Scientist: What surface of the target does the binder cover?

Colleague: A helical face of an ArsR family transcriptional regulator from Candidatus Abyssubacteria, where leucines and phenylalanines lie among polar and charged residues. Every structure and binding outcome here is a prediction, with no measurement behind it.

Scientist: The target sequence is MSSTGTQNGLKEAARFFSILAEPARLRILQLLREGRRCGRELARDLNLTPATTCHHLEKLKLANLLSEQRSGKHVYYSLSDSELTRALEQSLATLGKDSSRESGITQPRNAKMESPERNTKKRGE

The starting binder, with three helices and 67 residues, is NDDFDFDEFLKEQGFSEETREQQKKLYSVFYEQLRKKMSKKRAKKVANKDMKTLTKPMKKIIERKQQ

Computed backbone of the complex, before any changes:
């Protein structure tokens, strides 16, 4: 009595996250937040070969993160419209703000220093 | 660690409160999709592992953008 549906769900989840665990693919998603791009533009902006770029785009399509649109002789890519894609998009946007702000470096959460959970070995006074 | 706390993990990575809020939102959306396919206990375990794994490449993107 093995649950075939449960196995498929776990397999889909694992594939989705393995596709996202690649920085180049996350950078593609970040660029597509700014507007649609064709493969040639993506390869140029990311300094990747066309073959590598195509490979990443195929992976992202398998994860249902992209929409394709033909315009003239070019294929353009944009982010798909799903709850998961939107949540991912917002996470990537705030990560860009963190780089600019240095908030994790300059604001060590001094209001939370009463019990420094990082090490916790100095609690004995 | 059995009592993994995703928010504390994000704080240790040095993310701002705003970024942590969005990452937790992503976690919740992913967790809800997992819950349609598996138990609460298993969905939490999978979401914790997968979101922790995803955070490293996202952090690398931040670091590269600063260069």
């Amino acid at each position: 009595m093995s649950s075939t549906g449960t196995q498929n769900g776990l397999k889909e989840a694992a594939r989705f996250f393995s596709i996202l665990a690649e920085p180049a693919r996350l950078r593609i998603l970040q660029l597509l937040r700014e507007g649609r791009r064709c493969g040639r533009e993506l390869a140029r902006d990311l300094n990747l070969t066309p073959a590598t770029t195509c490979h990443h785009l195929e992976k992202l399509k398998l994860a249902n993160l992209l929409s394709e649109q033909r315009s003239g002789k070019h294929v353009y890519y944009s982010l798909s419209d799903s709850e998961l894609t939107r949540a991912l998009e917002q996470s990537l946007a705030t990560l860009g703000k963190d780089s600019s702000r240095e908030s994790g470096i300059t604001q060590p959460r001094n209001a939370k220093m009463e019990s420094p959970e990082r090490n916790t070995k100095k609690r004995g006074e | 660690n059995d009592d993994f706390d995703f928010d504390e993990f994000l704080k240790e990575q040095g993310f701002s409160e705003e970024t942590r809020e969005q990452q937790k939102k992503l976690y919740s959306v992913f967790y809800e999709q997992l819950r349609k396919k598996m138990s609460k206990k298993r969905a939490k375990k999978v979401a914790n592992k997968d979101m922790k794994t995803l955070t490293k490449p996202m952090k690398k993107i931040i670091e590269r953008k600063q260069q």

Each step edits the incumbent, the best binder so far. How do F15V, S16N, L26F and M51F fare?

Colleague: The start has no reliable placement on the target, so the old residues have no assignable partners. These edits, spanning the first loop and helices 2 and 3, are computed to be unfavorable. The variant's placement is uncertain too, so contacts cannot explain why.

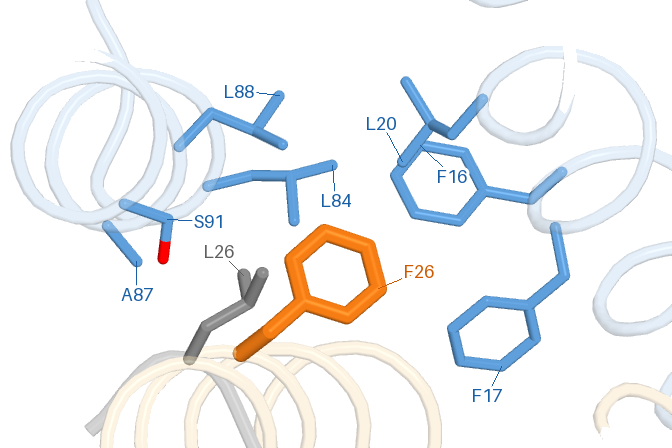
Binder edit L26F near target F16, F17 and L88, with the old side chain gray, the new one orange and target residues blue. Dashes in these pictures mark polar contacts in a single prediction; the description keeps to bonds found in a majority of the models.

Scientist: What about F15G in the first loop, T19D and K37I in helix 2, and P57N in helix 3?

Colleague: They underperform in silico, again without a settled pose. Glycine removes an aromatic ring and loosens the backbone, which may cost something.

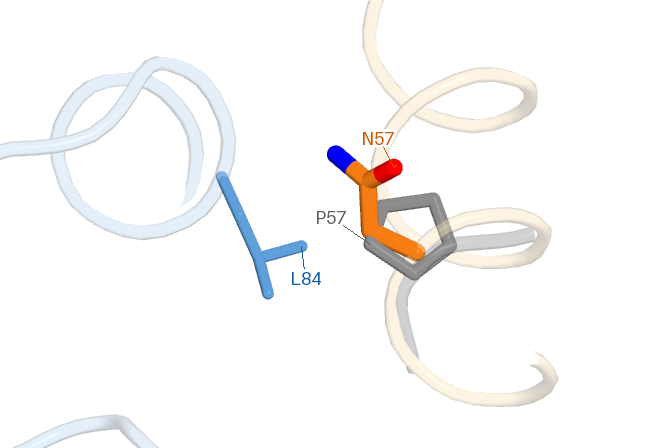
P57N near target L84, with the old binder overlaid on the new pose.

Scientist: And S16L, Q23N, V29I and D50K, which include a charge reversal in helix 3?

Colleague: The calculation disfavors them. No dependable interface emerges to show which edit matters.

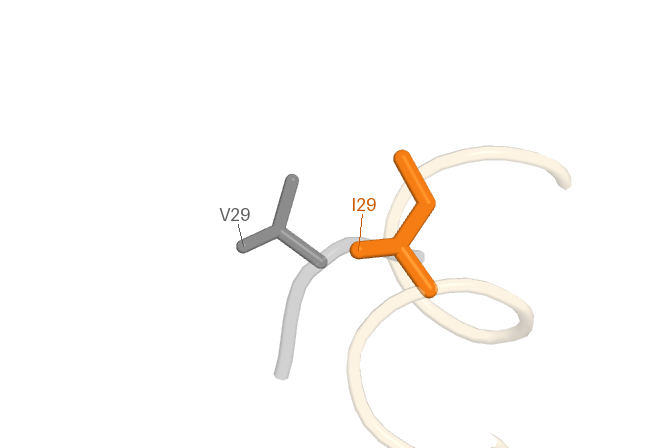
V29I, with the old binder overlaid and no target residue close enough to draw.

Scientist: Suppose only helix 2 changes, through F30L, Q33L and K37N?

Colleague: That is expected to hurt. The helix loses an aromatic ring and a positive charge, and the docking stays unresolved.

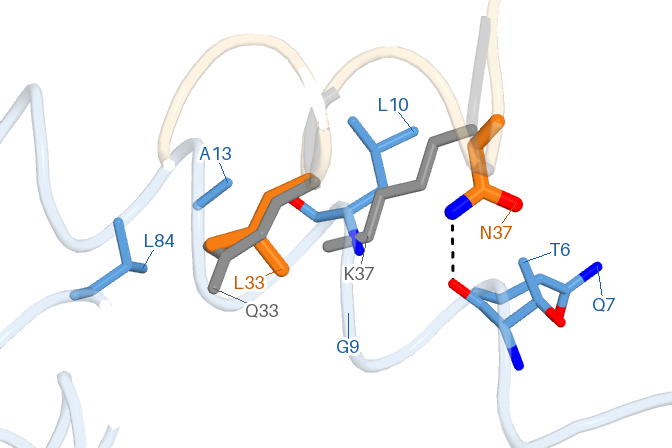
K37N and Q33L near target G9, L10 and A13, with the old binder overlaid.

Scientist: How about S16T and M38E in the loops, with Q22F and I62L in the helices?

Colleague: The set is computed to be unfavorable. Phenylalanine offers more nonpolar surface than glutamine, but no trustworthy pose results.

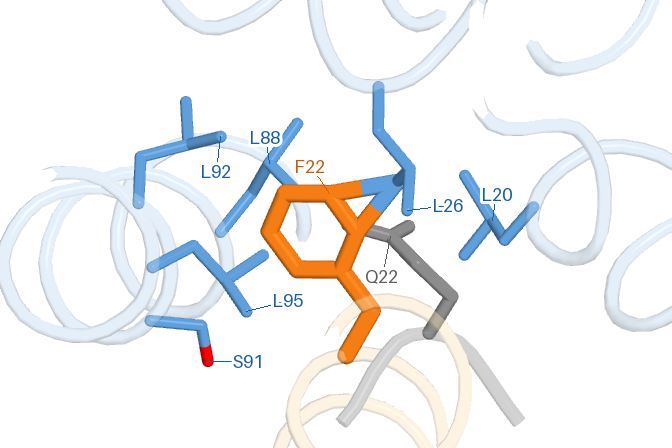
Q22F near target L88, S91 and L95, with the old binder overlaid.

Scientist: Do E8K in helix 1, F15M, Q22M and L26I change the picture?

Colleague: They underperform the start in silico. Where this binder sits remains unclear, as does the cause.

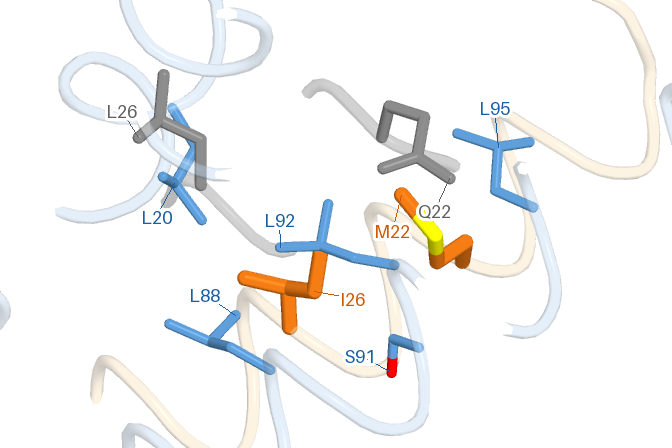
L26I and Q22M near target L20, L88 and S91, with the old binder overlaid.

Scientist: Q22F, L26M, D50Y and I62F put three aromatic rings on helices 2 and 3. What happens?

Colleague: The calculation disfavors the combination. Added bulk evidently does not suffice to define an interface.

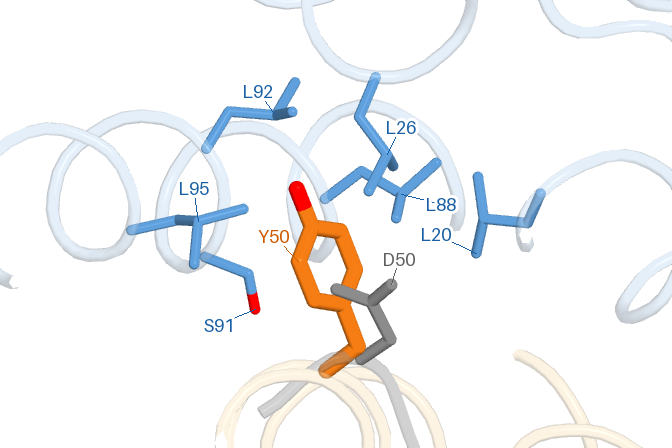
D50Y near target L20, L26 and L92, with the old binder overlaid.

Scientist: And E8F, E18G, V29I and L34M, which remove two negative charges?

Colleague: They are expected to hurt, and the pose remains doubtful. Glycine might weaken helix 2, though it is only one of four changes.

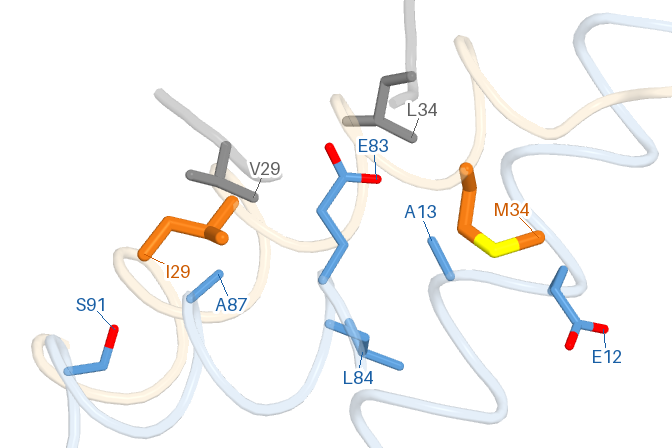
V29I and L34M near target A13, E83 and L84.

Scientist: E8D, E18D, I61V and I62V each shorten a side chain by one carbon. What does that do?

Colleague: The variant underperforms in silico and has no clear placement. Aspartate suits helices less than glutamate does, which may contribute.

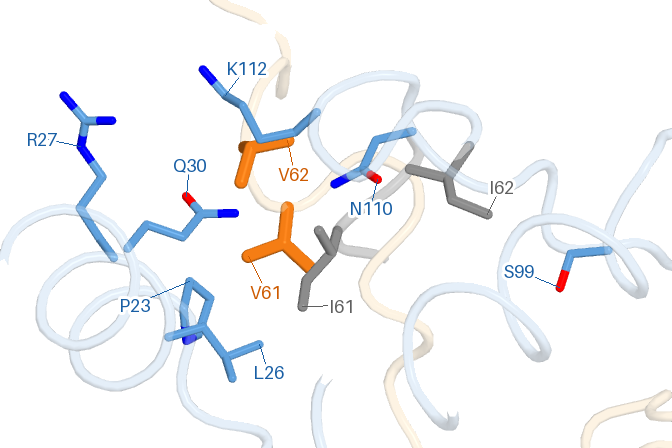
I61V and I62V near target P23, L26 and R27.

Scientist: What of V29L in helix 2, L54I and I62V in helix 3, and Q66R in the tail?

Colleague: They are computed to be unfavorable, with no credible contacts to interpret. The start remains the incumbent.

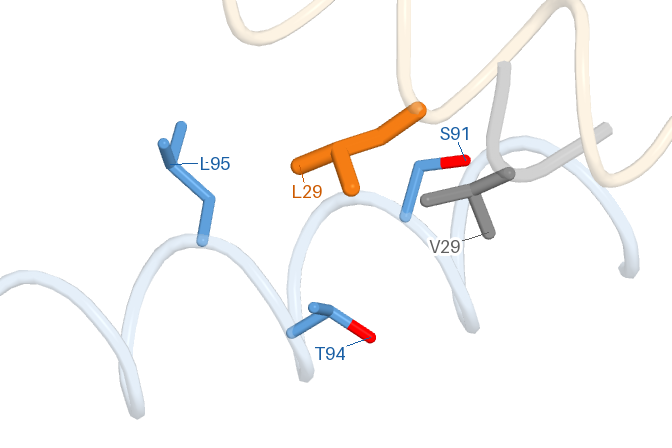
V29L near target S91, T94 and L95, with the old binder overlaid.

Scientist: And P57T and I62V in helix 3, with Q66N in the tail?

Colleague: These old residues also lack assignable partners. The set is strongly favored by the calculation and becomes the incumbent. A confident pose appears: binder T57 rests against target P23 and L26, V62 meets target L95 and G96, and N66 hydrogen-bonds to target S99.

Proline cannot donate a backbone hydrogen bond, so replacing it may let helix 3 lie more regularly along the target. But P57N and I62V each appear in earlier losing sets, so neither removing proline nor adding that valine guarantees a gain, and no edit earns sole credit.

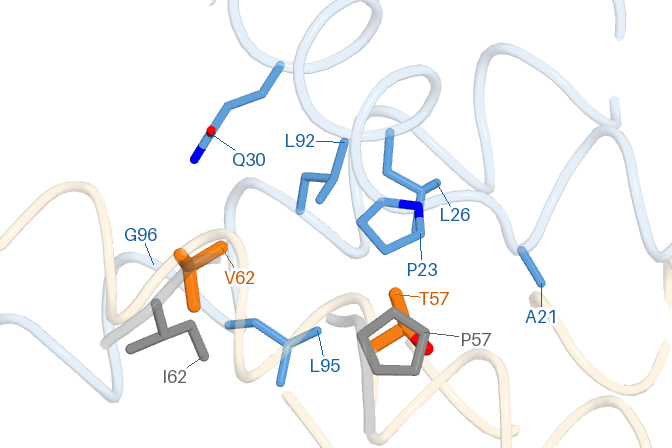
I62V and P57T near target P23, L26, L95 and G96.

Scientist: From that design, what do G14W, E18T, M38V and R64M do?

Colleague: Binder G14 has no lasting partner, while E18 lies against target T94 and forms a salt bridge with K97. Binder M38 touches target L10, and R64 sits near the like-charged target R27. The edits are expected to hurt badly, and the pose is no longer reliable. Losing the salt bridge and shortening the side chain at 38 may outweigh any relief of repulsion.

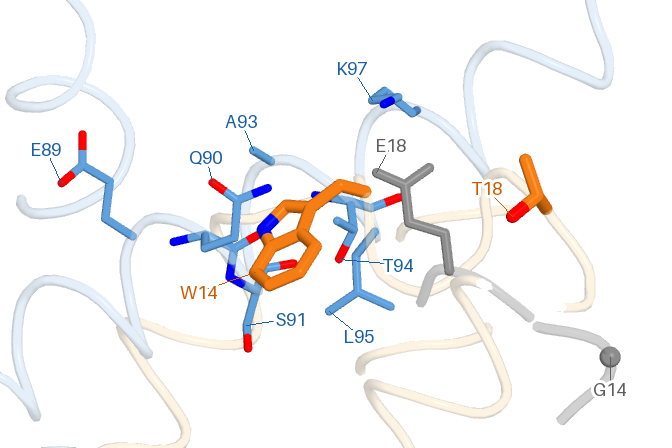
E18T and G14W near target T94 and K97, with the variant overlaid on the earlier pose.

Scientist: How about S16K, V46I, I61M and N66S?

Colleague: Binder S16 hydrogen-bonds to target D98, including through backbone, and V46 grazes target L10. Binder I61 contacts target P23 and R27, and N66 bonds to target S99. The set is disfavored by the calculation.

The pose shifts. Binder K16 keeps the backbone bond and leans on target D98 and R101, but loses the other bond and brings two positive charges together. I46 still only grazes target L10, M61 trades target P23 for L26, and S66 has no steady partner. Binder T19 also loses its bond to the backbone of target T94. The thinner hydrogen-bond network plausibly explains the decline.

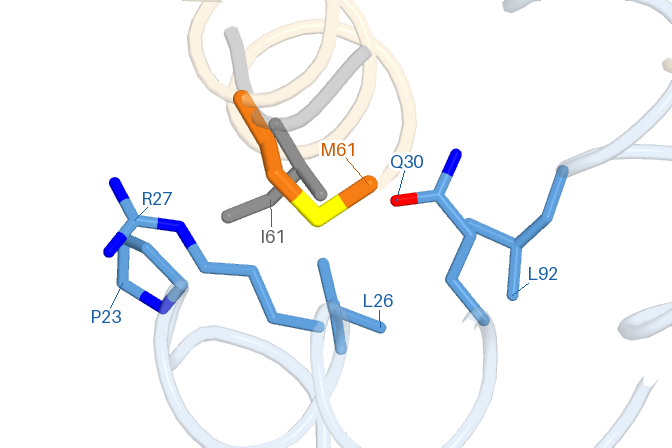
I61M near target P23, L26 and R27.

Scientist: What about V29I in helix 2, with R42L, K60R and I61V in helix 3?

Colleague: Binder V29 sits against target E83 and L84, R42 against target L10, and I61 against target P23 and R27, while K60 has no consistent contact. This variant outperforms in silico and becomes the incumbent, carrying all four edits forward.

Binder I29 and L42 keep the same partners, R60 still has none, and V61 adds target L26. Leucine may suit the nonpolar target L10 better than arginine, and compact valine may let helix 3 nestle closer. Both are inferences, since the edits arrive together.

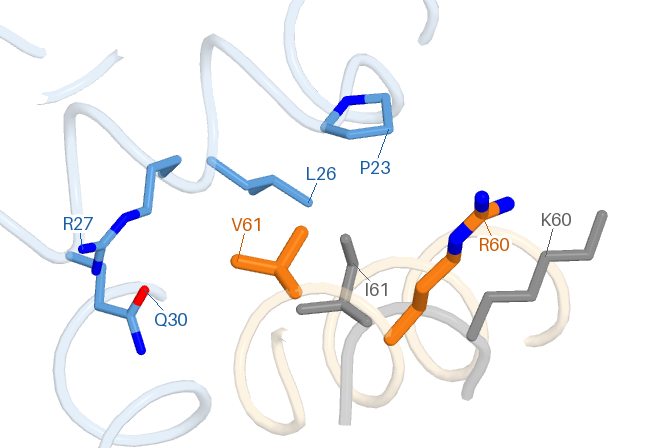
I61V and K60R near target P23, L26 and R27.

Scientist: And R20E, Q22A and L26H, all in helix 2?

Colleague: Binder R20 has no stable partner. Q22 lies across target Q90, S91 and T94, hydrogen-bonding to S91 and the backbone of A87, and binder L26 covers target A87 and L88. The edits are computed to be highly unfavorable, leaving no dependable pose. Alanine cannot make glutamine's side-chain bonds, and histidine probably suits that nonpolar patch poorly.

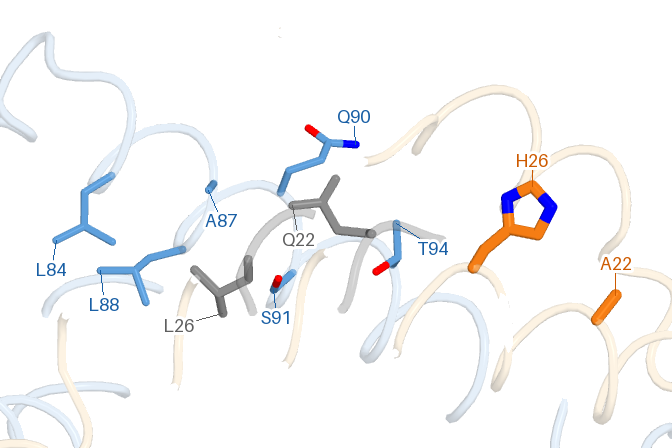
Q22A and L26H near target A87, L88 and S91, with the variant overlaid on the earlier pose.

Scientist: What happens with E17Y, L26N and L54M?

Colleague: Binder E17 makes no regular contact, L26 covers target A87 and L88, and L54 in helix 3 fits against target F17, L20 and L26. The variant underperforms by a wide margin in silico, and its placement becomes uncertain. A polar residue at binder position 26 is again a suspect, though flexible methionine may also fit less snugly than L54.

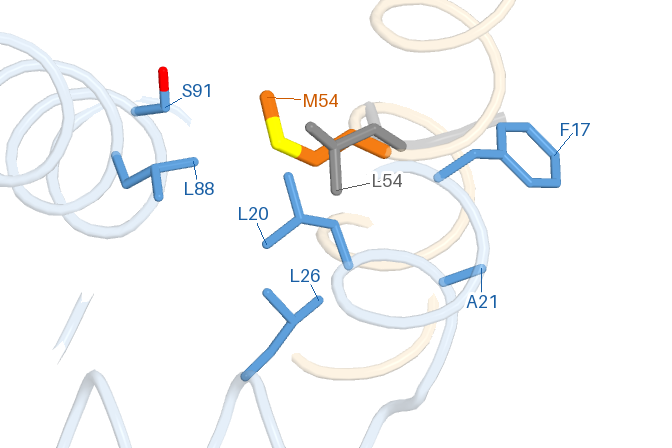
L54M near target F17, L20 and L26.

Scientist: How do F15H, Q22G and M38Q compare?

Colleague: Binder F15 rests on target L95, Q22 bonds to target A87 and S91, and M38 touches target L10. The calculation strongly disfavors these edits, and the docking loses definition. Two nonpolar contacts turn polar while glutamine's side chain disappears, and any of these could be responsible.

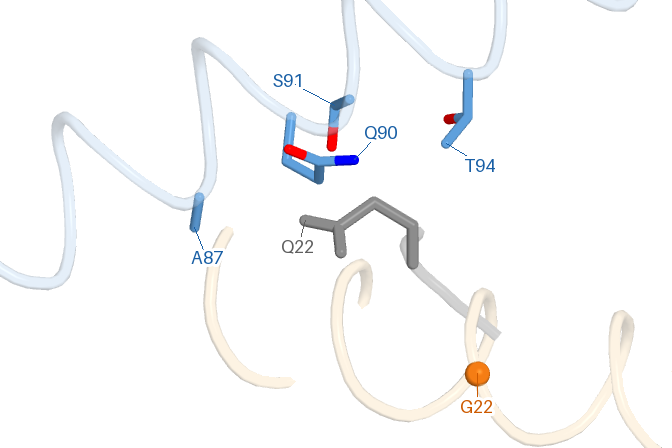
Q22G near target A87, Q90, S91 and T94, with the variant overlaid on the earlier pose.

Scientist: And S16F, E17D and M38L?

Colleague: Binder S16 bonds to target D98, E17 has no steady partner, and M38 meets target L10. The set is expected to hurt severely, with no convincing pose. Phenylalanine lacks serine's hydroxyl and is an awkward neighbor for aspartate. Leucine stays nonpolar at 38 but may lack methionine's reach.

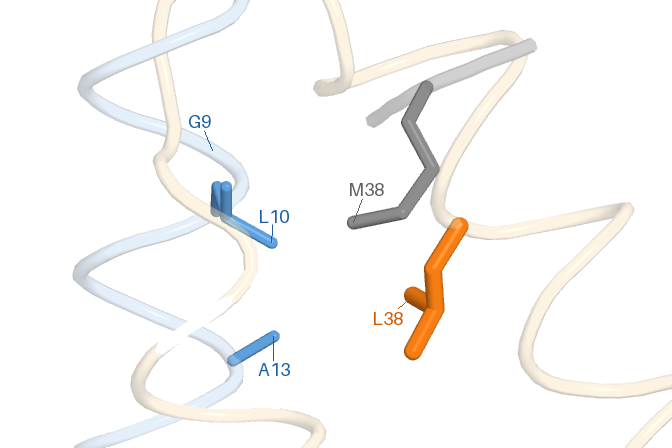
M38L near target G9, L10 and A13, with the variant overlaid on the earlier pose.

Scientist: Which design is best overall?

Colleague: The one carrying V29I, R42L, P57T, K60R, I61V, I62V and Q66N. It far outperforms the start in silico and has a confidently predicted interface, although N66's bond to target S99 is no longer evident. Its sequence is NDDFDFDEFLKEQGFSEETREQQKKLYSIFYEQLRKKMSKKLAKKVANKDMKTLTKTMKRVVERKNQ

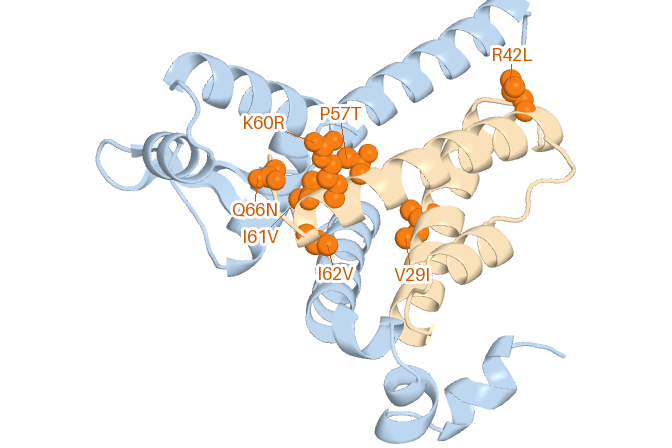
The whole final complex, with the target pale blue, the binder pale orange and side chains that differ from the start as orange spheres.

Scientist: So what does this target want from a binder?

Colleague: The predictions favor a nonpolar core. Binder L26, F30, L54 and M58 together cover target F16, F17, L20, L26, L88 and L92, while binder F15 meets target L95, and M38 and L42 meet target L10. Along helix 3, they favor compact, branched T57, V61 and V62 against target P23, L26 and L95.

They also favor matched polar partners: binder S16 and T19 with target D98, Q22 and Q23 with target S91, and salt bridges from binder E18 to target K97 and binder K37 to target E12.

They argue against proline at binder position 57, polar residues at 26, bulky ones at 16, stripping the side chain at 22 and replacing M38. Since every step combines edits, each of these single-position lessons remains an inference.